The starting design is a 121-residue nanobody set against ribosomal RNA large subunit methyltransferase H from Eubacteriales.

Target: MNIICISPLKKLDSPYAEAVREYEKRLGRYCKIKLFSTKSAPPWSPAAEILTITSGLAGAPMLSSEEFAARLAQYGLNGQTRLHFILADGPAVSENCLSLSHAQLSQPLLTVLLYEQIYRAFRIIHRHSYHK

Starting design: QVQLVETGGGSVQAGDSLTLSCAASERISNLQAIGWYRQVPGKEREPVAALYIAVGITNYADSVEGRFTISRDNAKNTMYLRMSSLKPEDTAVYYCAANRRRGGGPPTPYWGQGTQVTVSS

Modelled complex:
Amino acid sequence: MNIICISPLKKLDSPYAEAVREYEKRLGRYCKIKLFSTKSAPPWSPAAEILTITSGLAGAPMLSSEEFAARLAQYGLNGQTRLHFILADGPAVSENCLSLSHAQLSQPLLTVLLYEQIYRAFRIIHRHSYHK
Amino acid sequence: QVQLVETGGGSVQAGDSLTLSCAASERISNLQAIGWYRQVPGKEREPVAALYIAVGITNYADSVEGRFTISRDNAKNTMYLRMSSLKPEDTAVYYCAANRRRGGGPPTPYWGQGTQVTVSS
């Protein structure tokens, strides 16, 4: 699976950049994942699945770690090879977003939280595959 | 099923401006993303510009950055590509493309019929 995360920030500062790099290393066993700014991101592909990520948006659905893992597993079963996570910058349409927190988070923290949740999701998926 | 209809193509000279329109058969707010591709005969379609709907973020190919602007009018269900400082290498058939919010099957891109843009020296 090829995962692209798109951030409204030009650059992630320390210590957040370091945290993201650590998750990227750990995720290398499961997927190809890279963080881009909106300007540096690869061109949009109509075949890619898109998930918009936010925090603190009333009405936006929230998932447990198990529900998020099930979503990622379903993409794999459907033959999805490309997934774009777009980190929202400001107001977004709530029914088209996934919220990672009831509290509003800064972009650096939301980015790290997204990476943690992706990593946790692959750990859950891998564990279920072994126990089948 | 989403239908997309492009208009506004034509012949212009290098340095001119042109605006393309893409009318969508459903509300643009129901799409994940919408954008423009172009194709020169004998080559594959290449991406030009895109708009990520939920967040309003735009994305451009390097070759058009700073010259082209994507925008939308939700009331008219229409997306626009304003092209300025046109070059002969911008000559192509321009296609509108969209990806609908996934509802249980694999994502299927929707394409318009295309509109010709010709830029003379």

Residues are numbered sequentially along each chain, not by an antibody scheme. Every structure and binding outcome here is predicted, and none is measured.

The binder cradles a target loop. Its A33, Y37, A50, Y52, A97 and N99 surround the target's W44, while its Y37, N99, P109 and W111 meet the target's P46. Alongside, the binder's Q32 and Y52 reach the target's strands at E49, I50 and I86. Changes are always to the binder, and each trial is compared with the current lead, initially this design.

## Trial 1: Y52E + N99T

What is the predicted binding outcome of Y52E + N99T?

Result: A large reduction, with no reliable placement of the binder. Y52, in CDR2, lies against the target's I6, W44, I50 and I86, a greasy patch ill suited to charged glutamate. N99, in CDR3, hydrogen-bonds to the target backbone at P46 and A48, which shorter threonine may not reach. Either change could be responsible.

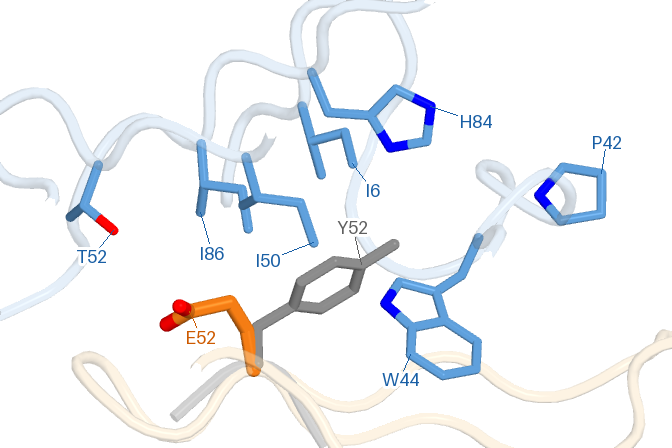
Y52E near the target's I6, W44, I50 and I86, with the old side chain gray, the new one orange and target residues blue. These views use one predicted model apiece and draw its polar contacts as dashes; the text goes by what most predictions agree on, which may be fewer bonds.

## Trial 2: Q32R

In the model, does Q32R tighten or loosen the complex?

Result: It loosens it greatly, leaving the pose uncertain. Q32, in CDR1, rests on the target's I50 and hydrogen-bonds to that residue's backbone and to E49. Arginine might seem a natural partner for E49, but it is longer, and its side chain cannot accept hydrogen bonds. Fit probably matters more than charge here.

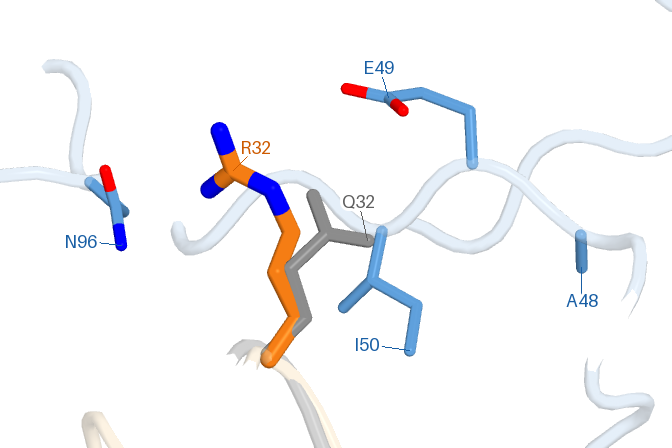
Q32R beside the target's E49, I50 and N96.

## Trial 3: Y52F

If the current lead acquires Y52F, which way is binding expected to move?

Result: Downward, and the model no longer settles on a pose. Phenylalanine keeps the ring that meets the target's I6, W44, I50 and I86, dropping only the hydroxyl. That group has no evident hydrogen bond to the target in the current lead, so the contacts do not explain the loss.

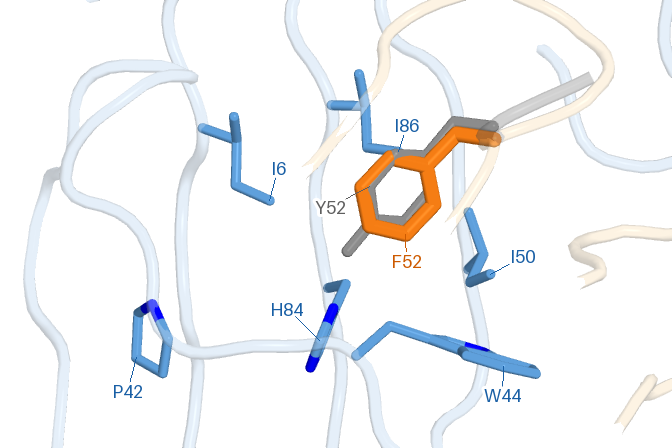
Y52F among the target's I6, W44, I50, H84 and I86.

## Trial 4: V55A

Is predicted binding tighter or looser after V55A?

Result: Tighter, and V55A enters the current lead. Valine and alanine at this CDR2 position both touch the target's I86 and A88. With the partners unchanged, the reason is unclear, though a smaller side chain may let the loop settle more comfortably.

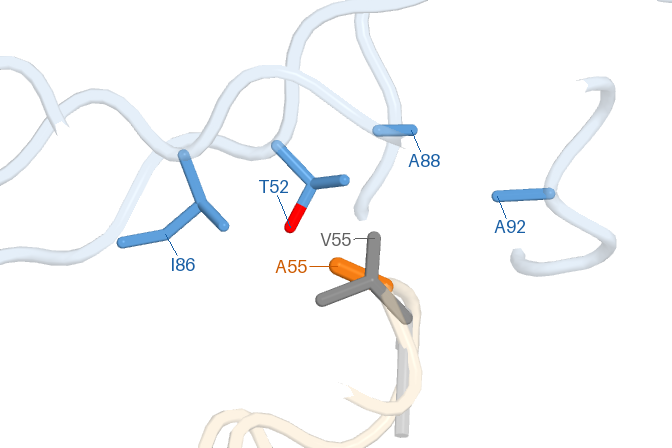
V55A next to the target's I86 and A88.

## Trial 5: N59S + P107R

Could N59S + P107R weaken the interaction?

Result: Yes, it is predicted to, so neither change is kept. In the current lead, N59 of CDR2 hydrogen-bonds to the backbone of the target's W44, whereas serine only grazes that residue. P107, in CDR3, leans on the target's E49, but arginine finds no lasting partner. The binder's R101 also loses a salt bridge to E49 and a hydrogen bond to the target's Y75. Placing opposite charges near each other does not ensure that they pair.

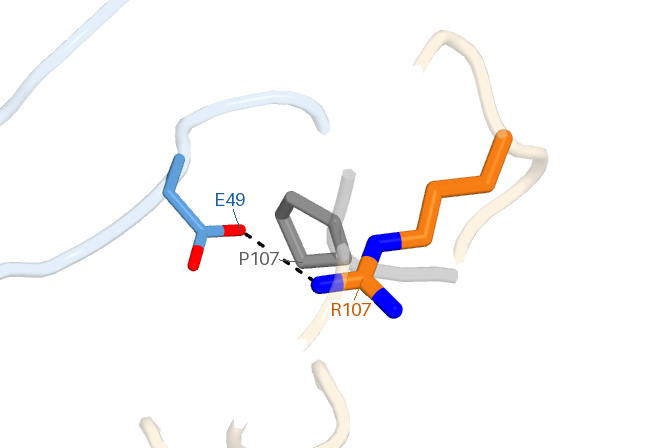
P107R near the target's E49, with the old binder laid onto the new pose.

## Trial 6: Y52A

What consequence does Y52A have for modelled binding?

Result: It becomes much weaker, with no dependable pose. In the current lead, Y52 covers the target's I6, W44, I50 and I86 and now also hydrogen-bonds to its H84. Alanine can do little of this and probably leaves a hollow at the heart of the interface.

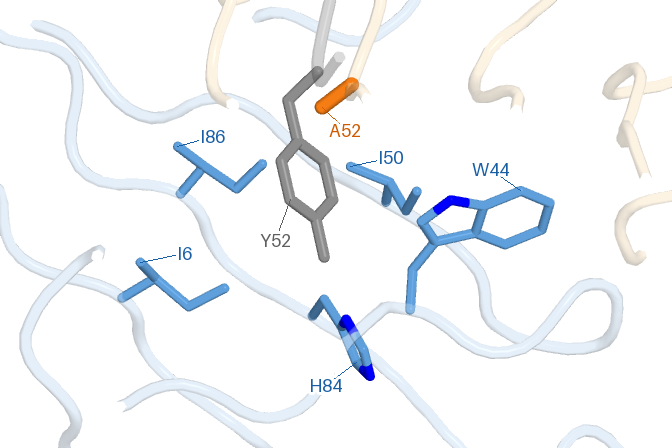
Y52A facing the target's I6, W44, I50, H84 and I86.

## Trial 7: S29N + P107S

What is the computed binding outcome of S29N + P107S?

Result: An improvement, and both changes join the current lead. S29, in CDR1, has by now no regular partner, while N29 makes a backbone hydrogen bond to the target's N96. Where proline merely touches the target's E49, S107 hydrogen-bonds to it through backbone and side chain; serine offers an amide hydrogen and a hydroxyl that proline lacks.

The binder's A54 gains a backbone bond with the target's V93, although Q32 loses its hydrogen bonds and R101 its bond to the target's Y75. The credit cannot be divided between the changes.

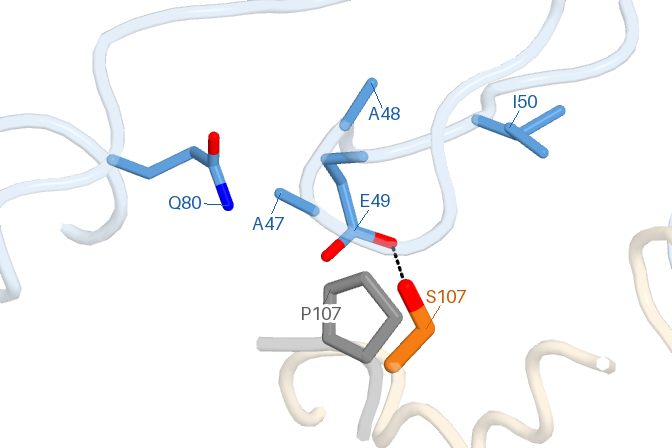
P107S beside the target's A47, A48, E49 and Q80.

## Trial 8: I34D + Y52N

In the model, does I34D + Y52N tighten or loosen the complex?

Result: It loosens it sharply, and no convincing pose remains. Asparagine is too small and polar to replace Y52 on the target's hydrophobic patch. I34, in CDR1, only brushes the target's W44, but this position usually points into the nanobody's core, where aspartate would be costly. Both changes are plausible culprits.

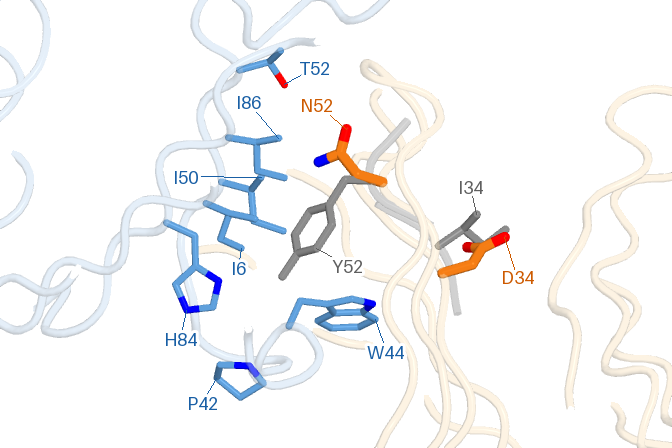
Y52N and I34D with the target's I6, W44, I50 and I86.

## Trial 9: Y52H

Suppose the current lead takes on Y52H: where is binding expected to go?

Result: Steeply downward. Histidine still meets the target's W44 and I86, but loses tyrosine's contact with I6 and I50 and its bond to H84. The binder's A54 and N59 give up hydrogen bonds and R101 its salt bridge, despite new bonds from Q32 and R101. A smaller, more polar ring apparently cannot fill this space.

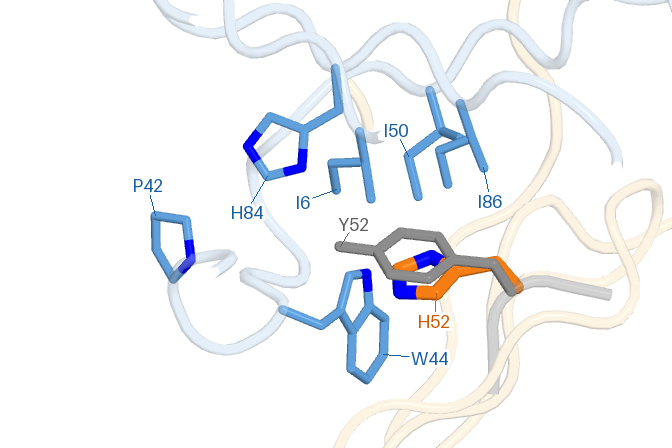
Y52H among the target's I6, W44, I50, H84 and I86.

## Trial 10: G35Q + I57L

Tighter or looser in the model after G35Q + I57L?

Result: Much looser. In CDR2, I57 touches the target's T38, and leucine extends this to I6, S7 and P8. Position 35 has only marginal contact with the target's W44, as glycine or glutamine. Yet the binder's A33 loses contact with W44, Y37 its bond to the W44 backbone, and N29 its bond to the target's N96. Glutamine may disturb the cradle, though its effect is not isolated. New contacts need not repay those displaced.

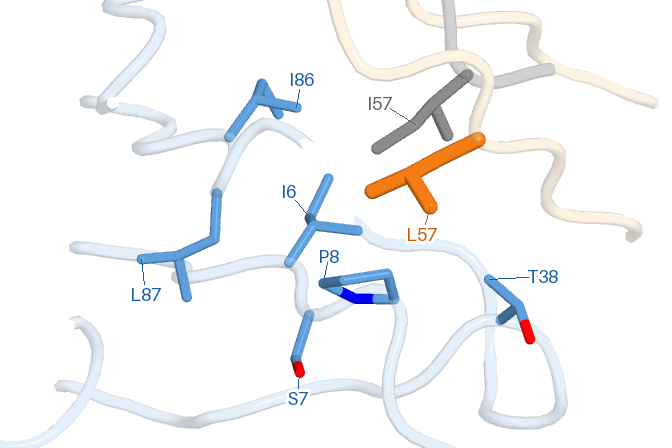
I57L near the target's I6, S7, P8 and T38.

## Trial 11: A50M + Y52Q

Might A50M + Y52Q weaken the interaction?

Result: Yes, severely, according to the model, which cannot place the binder with any certainty. The binder's A50, in CDR2, sits against the target's W44, where methionine may be too large. Glutamine, meanwhile, removes Y52's broad aromatic face. Since other replacements of Y52 lose on their own, this says little about A50M.

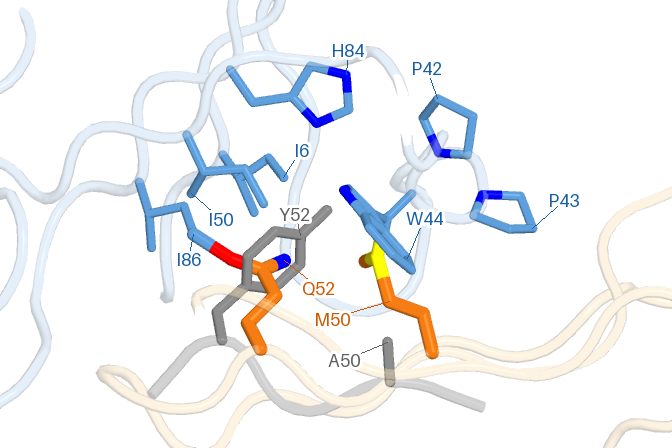
Y52Q and A50M around the target's W44, I50 and I86.

## Trial 12: Q32W

What does Q32W do to predicted binding?

Result: It makes it far weaker. Tryptophan keeps glutamine's contact with the target's I50 and adds N96. Polar contacts appear elsewhere, including a salt bridge from the binder's E65 to the target's K39, but the binder's Y52, N59 and R101 all lose hydrogen bonds. As with arginine, extra bulk here probably pushes the binder out of position.

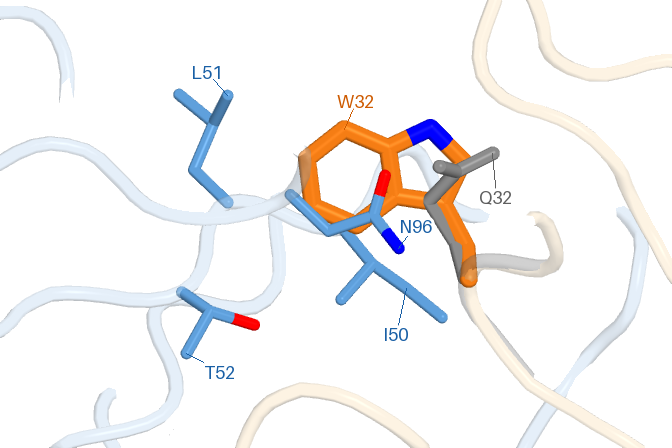
Q32W beside the target's I50 and N96.

## Trial 13: N59W + S107L

What is the predicted outcome of N59W + S107L for binding?

Result: An improvement, and the current lead adopts both. W59 trades asparagine's bond to the target's W44 backbone for contact with the target's P43; aromatic rings often sit well on proline. L107 trades serine's bonds to the target's E49 for contact across A47, A48, E49 and Q80.

The binder's Q32 regains its hydrogen bonds, while Y52 loses the target's I6 and H84, and I57 loses the target's T38. Broader nonpolar contact may outweigh these losses, but neither change is tested alone.

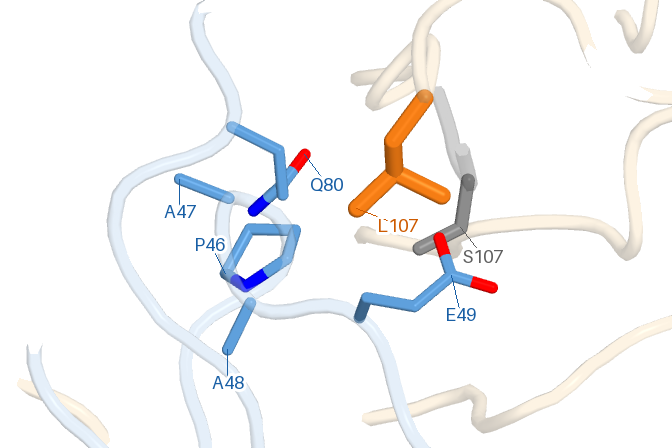
S107L against the target's A47, A48, E49 and Q80, with the old binder laid onto the new pose.

## Trial 14: I34D

On its own, does I34D tighten or loosen the modelled complex?

Result: It loosens it. Both side chains only skim the target's W44, and the binder's Y52 and I57 even recover contact with the target's I6 and T38, respectively. The interface offers no explanation; a charge buried within the nanobody is a plausible one.

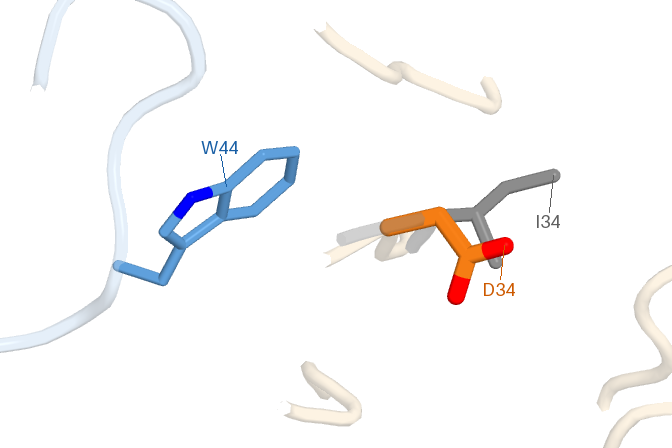
I34D near the target's W44.

## Trial 15: A55M + R102K

Were the current lead to gain A55M + R102K, which way would predicted binding move?

Result: Far downward. A55 lightly touches the target's T52, I86, A88, P91 and A92, while methionine presses against A88, D89, G90 and A92. Position 102, in CDR3, has no persistent partner as arginine or lysine. Crowding at 55 would agree with alanine's advantage over valine, although R102K cannot be excluded.

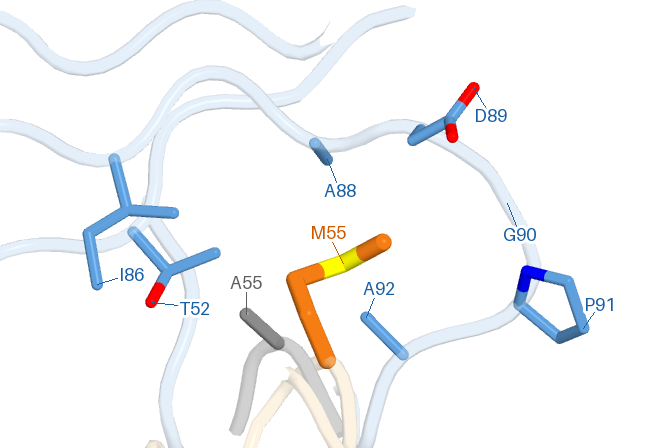
A55M beside the target's A88, D89, G90 and A92.

## Trial 16: I34V + G104N

Is computed binding tighter or looser after I34V + G104N?

Result: Neither, really, and the current lead stands. Valine, like isoleucine, hardly meets the target's W44 and stays hydrophobic. In CDR3, position 104 bonds to the target's N78 through its backbone, which asparagine supplies just as glycine does.

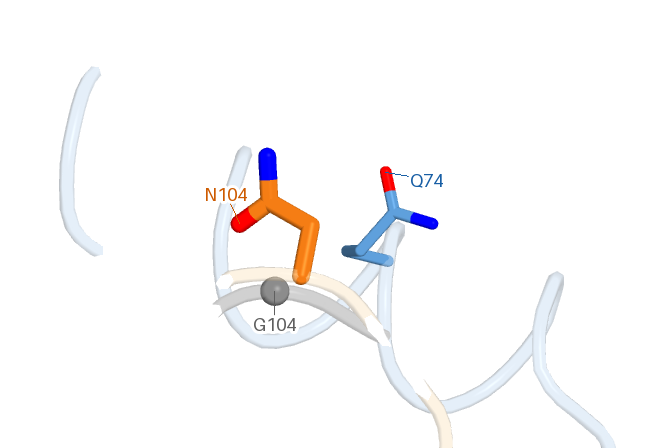
G104N near the target's Q74.

## The resulting design

The best design comes from trial 13 and carries S29N + N59W + V55A + P107L, with position 107 passing through serine. Its interface is modelled with confidence, and its predicted binding is far better than the starting design's.

Final design: QVQLVETGGGSVQAGDSLTLSCAASERINNLQAIGWYRQVPGKEREPVAALYIAAGITWYADSVEGRFTISRDNAKNTMYLRMSSLKPEDTAVYYCAANRRRGGGPLTPYWGQGTQVTVSS

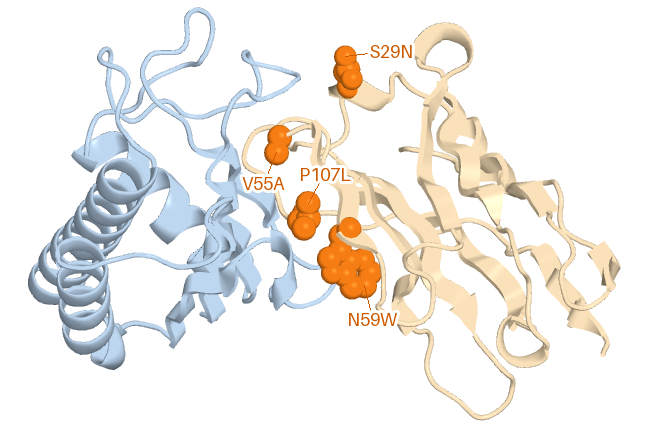
The whole final complex, with the target pale blue, the binder pale orange and side chains that differ from the start as orange spheres.

## What this target wants

The predictions favor an intact cradle for the target's W44 and P46, built from the binder's A33, Y37, A50, Y52, A97, N99, P109 and W111. Tyrosine at 52 has the strongest support: it spans the target's W44, I50 and I86, and even phenylalanine falls short. Glutamine suits 32, bonding to the target's E49 and I50 backbone. Position 55 does best as small alanine, and 34 as a hydrophobic residue.

Around that core, the models favor tryptophan at 59 on the target's P43 together with leucine at 107 along its A47 to E49. The binder's N29, A54 and G104 add backbone hydrogen bonds, though N29's benefit is seen only in a paired change.

The predictions argue against replacing Y52, enlarging 32 or putting aspartate at 34. From paired changes, they more tentatively discourage bulk at 35 or 55 and arginine at 107.